The target is the tail assembly chaperone.

Target sequence: MATTVYTTEEIQLQDDSKVTLRPLTIKGLRKFMTVMEGFAKAENDEEGFEVLLTAAALCVSKQRPDFYDAEAGKATEAFEDAADMPTIYKILDVCGGVKLNDPNLLAMAAEALGKN

Starting minibinder sequence: GRAERNARILRLVEQLGELSQRLLRYYDLFQAGSLEAGYRHLRTYRRHDRLYHELKRVAAGINPPMDEVLQQSKLINFVFKRRAREIEEAIRRS

The predicted pose of the binder on its target:
Amino acid sequence: MATTVYTTEEIQLQDDSKVTLRPLTIKGLRKFMTVMEGFAKAENDEEGFEVLLTAAALCVSKQRPDFYDAEAGKATEAFEDAADMPTIYKILDVCGGVKLNDPNLLAMAAEALGKN
Amino acid sequence: GRAERNARILRLVEQLGELSQRLLRYYDLFQAGSLEAGYRHLRTYRRHDRLYHELKRVAAGINPPMDEVLQQSKLINFVFKRRAREIEEAIRRS
Repeated sequence: MATTVYTTEEIQLQDDSKVTLRPLTIKGLRKFMTVMEGFAKAENDEEGFEVLLTAAALCVSKQRPDFYDAEAGKATEAFEDAADMPTIYKILDVCGGVKLNDPNLLAMAAEALGKN
Repeated sequence: GRAERNARILRLVEQLGELSQRLLRYYDLFQAGSLEAGYRHLRTYRRHDRLYHELKRVAAGINPPMDEVLQQSKLINFVFKRRAREIEEAIRRS
């Protein structure tokens, strides 16, 4: 666990607009984690993808309210038109801390088994 | 017994991490033009997928912290699955 300096990244979307990415606040992270719980429950690739799409749209929704439909709890067609898969993964990484090579995963497993 | 199960889980998580590092490297090389790296990614993903499903089978339902490990592993495996499909399609076109 290291002291984190806030990192911001700017990305350009397929519609040529730009979005600034930064780690979510704790409140935002809780909402993000609630959406990501749906990924554990997803029964097929399409359901899994919809969860990731929703989570990514949520991360940028304050900056781009047109990307997220709060009533439906879903990404909008505008977000689907503007984002590609690398963009989605980048948003999840920077905003939500989702890492594909997470070095802490082994330690998390060891801790979980120690409690059992 | 429990000790053997726990040791198996930890080995699986460690192996998945090692495979993930290779998959990331192979994908970067594939995007840089290496067809060979693409084939290596495909073979490595098959092993990652097998180990992920074994981890899921062995570790399911132990406790909520382990469920979090499984969720993260599922996400990682999902990303590598989509990359494998991308690579297969690119190879088919070439």

None of these binders was made or tested, so every structure and binding effect is a computed prediction.

## Variant 1: N6→I

Binder residue N6, in helix 1, rests against the target's L113. Would a hydrophobic isoleucine suit that leucine better?

Prediction: The mutation is expected to reduce affinity. I6 still meets L113, but the binder's L10 loses that contact, and its N63 loses a hydrogen bond to the backbone of target A112. Isoleucine branches close to the backbone, which may sit awkwardly in this helix.

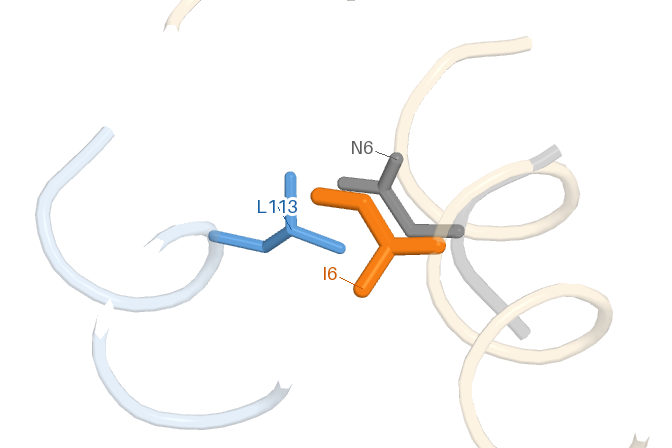
N6→I beside target L113, with the old side chain in gray, the new one in orange and the target in blue. These views use one predicted model apiece and draw its polar contacts as dashes; only those that persist from model to model count as bonds in the text.

## Variant 2: N6→V

What if the binder's N6, next to target L113, becomes the smaller valine instead?

Prediction: Binding is predicted to weaken. V6 reaches L113, but the same L10 and N63 contacts disappear, and binder P65 parts from target A112. Valine shares isoleucine's beta-branched shape, a plausible common cause.

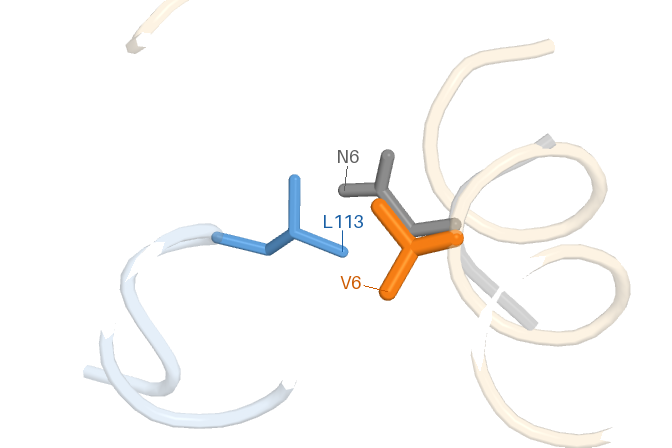
N6→V beside target L113.

## Variant 3: R82→M

In helix 3, the binder's R82 lies against target M85. How does methionine fare there?

Prediction: This variant is more likely to bind, by the model, and becomes the working design. M82 keeps the M85 contact, while binder Q21 gains one with target N101. A flexible, uncharged side chain probably suits the nonpolar M85 better than arginine does.

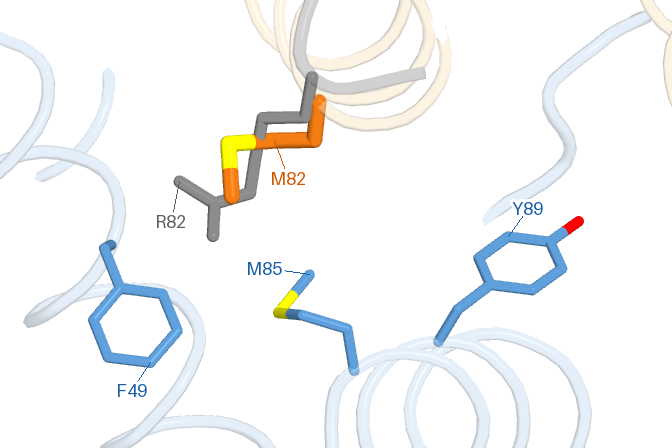
R82→M with target F49, M85 and Y89.

## Variant 4: L10→A

The binder's L10, in helix 1, nestles among target L106, A109, A110 and L113. What happens when it becomes alanine?

Prediction: Expected affinity falls below that of the working design. A10 only grazes L106, and binder E14 loses its contact with that leucine too. A methyl group seems too short to fill this hydrophobic patch.

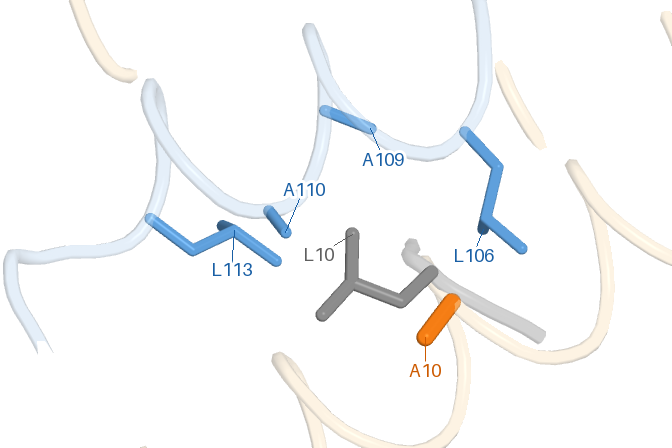
L10→A with target L106, A109, A110 and L113.

## Variant 5: R83→F

R83, in the binder's helix 3, only brushes target Y89 and L100. Does phenylalanine make a difference?

Prediction: The mutation is predicted to strengthen binding, so the working design is now R82→M/R83→F. The ring settles against target M85, Y89 and L100, likely burying nonpolar surface that arginine covered poorly. Other contacts appear as well, including one between binder Y27 and target P86.

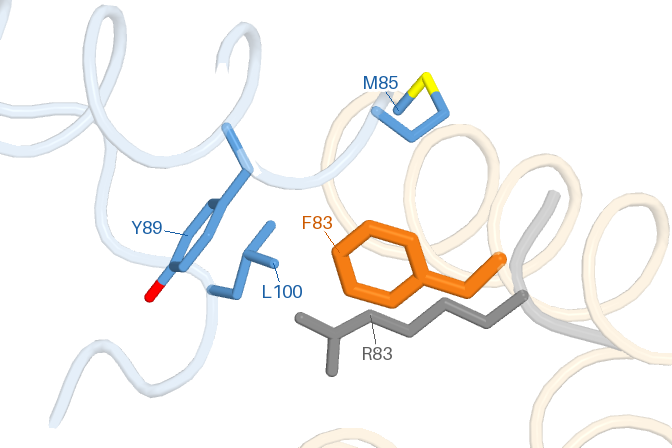
R83→F with target M85, Y89 and L100.

## Variant 6: Y27→V

The binder's Y27, in helix 1, now leans on target P86. What does a swap to valine do?

Prediction: It is expected to enhance affinity, making R82→M/R83→F/Y27→V the working design. V27 hardly reaches P86, but binder Q31 and F83 now meet it, and binder M82 reaches target F49. Although contacts with target M108 and V98 are lost elsewhere, removing the bulky ring may let its neighbors sit closer.

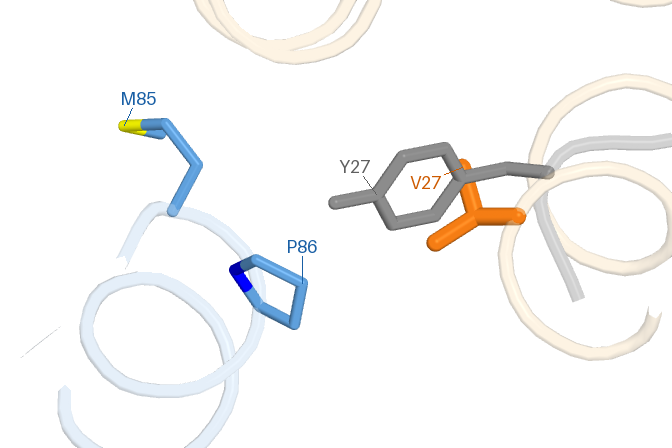
Y27→V with target M85 and P86.

## Variant 7: F83→W

Binder F83 currently contacts target M85, P86 and Y89. How does the larger tryptophan compare?

Prediction: By the model, this variant is less likely to bind, and F83 stays. W83 keeps those partners, adds target L100 and hydrogen-bonds to the backbone of M85. The contacts do not explain the setback.

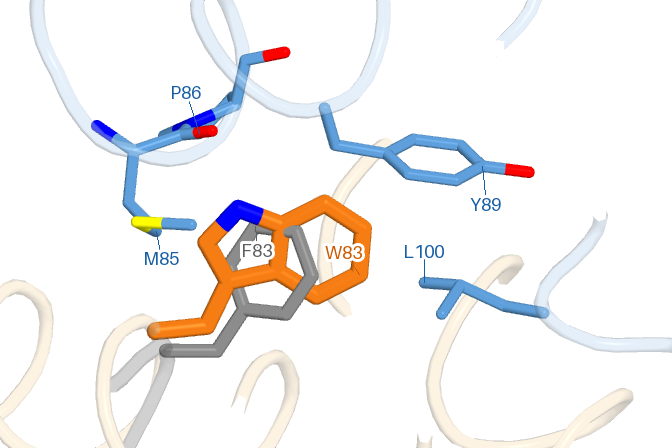
F83→W with target M85, P86, Y89 and L100.

## Variant 8: R5→E

Early in helix 1, the binder's R5 makes only glancing contact with target L113. Does reversing its charge matter?

Prediction: Computed affinity is about the same, so R5 remains. E5 has no stable partner on the target. Some contacts shift elsewhere, but the charge at this peripheral position appears unimportant.

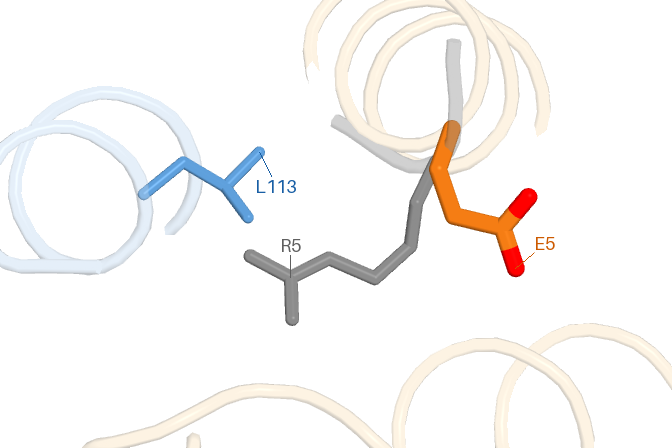
R5→E near target L113.

## Variant 9: E14→S

The binder's E14, in helix 1, lies alongside target L106. What comes of a small, neutral serine here?

Prediction: Binding is predicted to hold steady, and the mutation is not kept. S14 still touches L106, suggesting that glutamate's length and charge are dispensable.

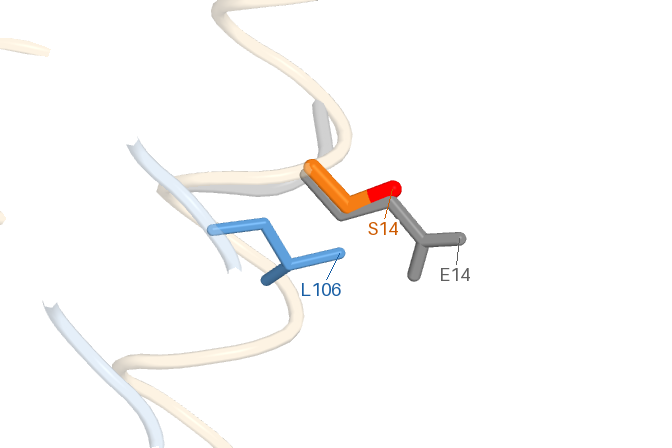
E14→S beside target L106.

## Variant 10: K74→F

Binder K74, in helix 3, sits against target F39. What if phenylalanine puts one aromatic ring beside another?

Prediction: The variant is about as likely to bind, by the model, so K74 stays. F74 contacts F39, and binder V79 picks up target L52. Lysine's hydrocarbon stem may already supply what this spot needs.

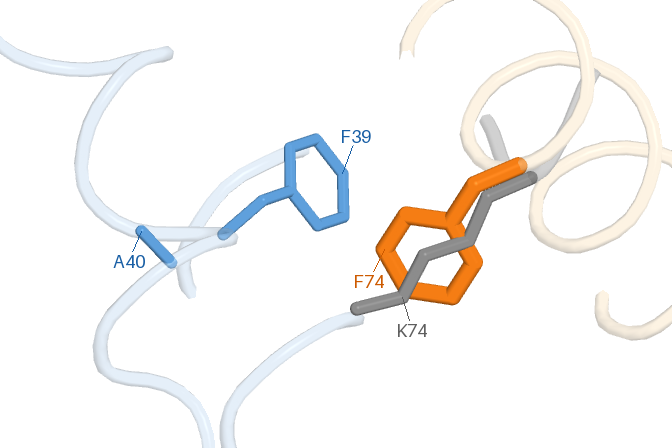
K74→F with target F39 and A40.

## Variant 11: Q21→S

In the working design, Q21 of helix 1 just skims target N101. Does shortening it to serine change anything?

Prediction: Affinity is expected to stay level, and Q21 is retained. S21 touches N101 just as lightly, so probably neither side chain contributes much.

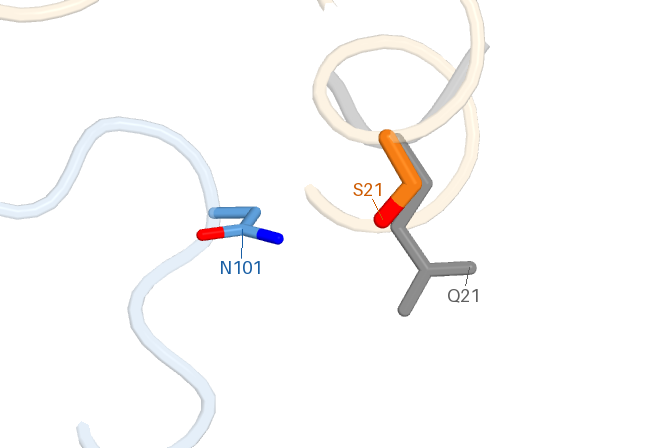
Q21→S near target N101.

## Variant 12: I76→Y

The binder's I76, in helix 3, presses against target L100. How does tyrosine do in its place?

Prediction: The model expects weaker binding, and I76 stays. Y76 contacts target K99, L100 and L105 and hydrogen-bonds to the K99 backbone, but binder M82 loses target F49. Making room for the ring may disturb the fit farther along the helix.

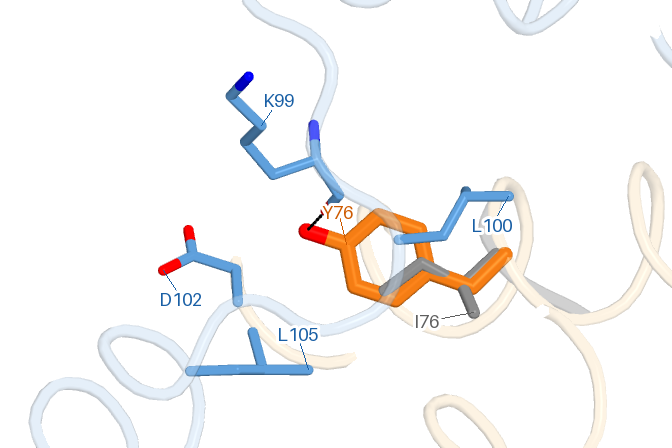
I76→Y with target K99, L100, D102 and L105.

## Variant 13: N6→A

Binder N6 still adjoins target L113. What does alanine do at this position?

Prediction: Modelled binding is essentially unchanged, so N6 remains. A6 keeps the L113 contact and leaves the rest of the interface intact. This supports the idea that isoleucine and valine suffer from their branched shape more than from the loss of asparagine.

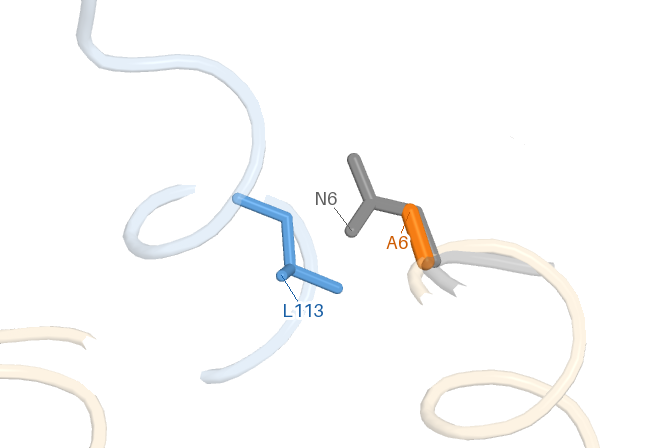
N6→A beside target L113.

## Variant 14: F78→M

F78, in the binder's helix 3, sits among target F39, D45, G48, F49 and L52. What is the effect of a flexible methionine?

Prediction: The mutation is expected to reduce affinity sharply and is dropped. M78 retains F39 and D45 but loses G48, F49 and L52. New hydrogen bonds from binder K74 to the target backbone at F39 and A42 do not compensate. The pocket seems to need a broad, flat ring.

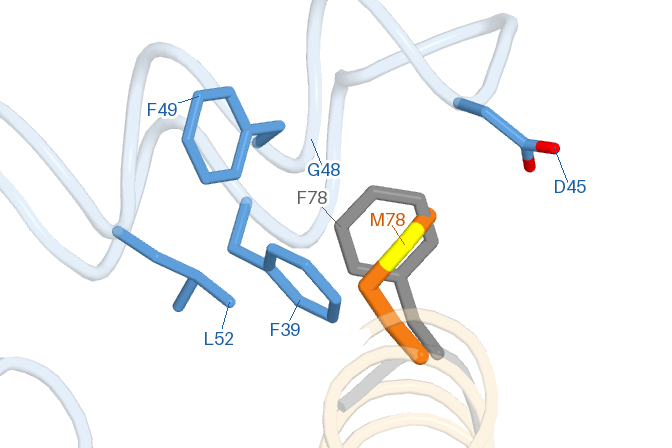
F78→M with target F39, D45, G48, F49 and L52.

## Variant 15: E14→F

Binder E14 borders target L106. Would that leucine prefer phenylalanine as a neighbor?

Prediction: No real change in affinity is expected, and E14 stays. F14 touches L106, while binder S20 loses its hydrogen bond to the backbone of target L100. With glutamate, serine and phenylalanine performing alike, the position looks permissive.

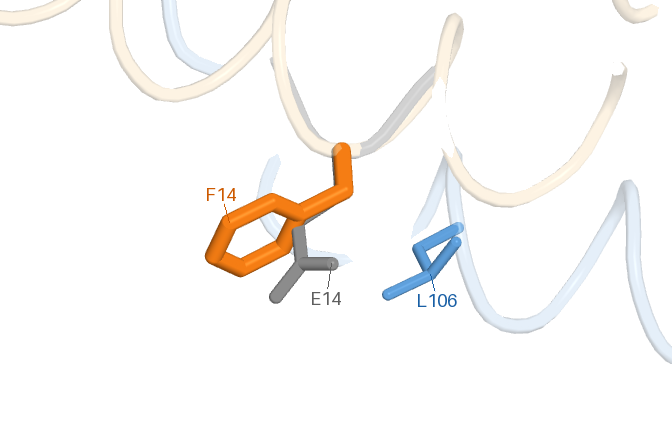
E14→F beside target L106.

## Variant 16: Q21→D

The binder's Q21 remains at the fringe of target N101. What does a negatively charged aspartate do there?

Prediction: The model finds binding about equally likely, leaving the working design as it is. D21 forms a hydrogen bond with N101, but that may merely replace bonds to water.

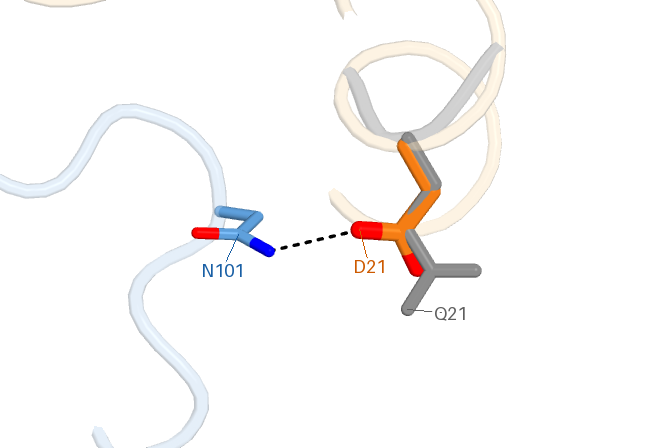
Q21→D near target N101.

## What the target wants

The best design overall is Y27→V/R82→M/R83→F. It is predicted to bind far better than the starting design, and its interface is modelled with confidence.

Final sequence: GRAERNARILRLVEQLGELSQRLLRYVDLFQAGSLEAGYRHLRTYRRHDRLYHELKRVAAGINPPMDEVLQQSKLINFVFKMFAREIEEAIRRS

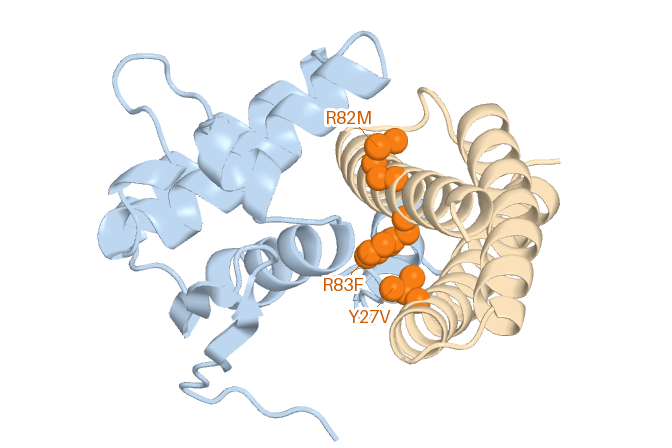
The final complex, with the target in pale blue, the binder in pale orange and the side chains of Y27→V/R82→M/R83→F as orange spheres.

The predictions favor a binder with closely fitted hydrophobic side chains. On helix 3, that means phenylalanine at 78 for the pocket lined by target F39, F49 and L52, methionine at 82 against target F49 and M85, and phenylalanine at 83 against target M85, P86 and Y89. Binder I76 covers target L100. Binder K81 and R85 form salt bridges with target D45, though no variant probes their value.

On helix 1, the predictions favor leucine at 10 to fill the patch between target L106 and L113, and a compact valine over tyrosine at 27. Binder positions 5, 14, 21 and 74 tolerate the mutations tried, with no predicted gain.

The model disfavors shrinking L10, removing the ring of F78 and placing beta-branched residues at binder position 6. It also disfavors the bulkier tyrosine at 76 and tryptophan at 83, which make extra contacts and hydrogen bonds yet are predicted to weaken binding.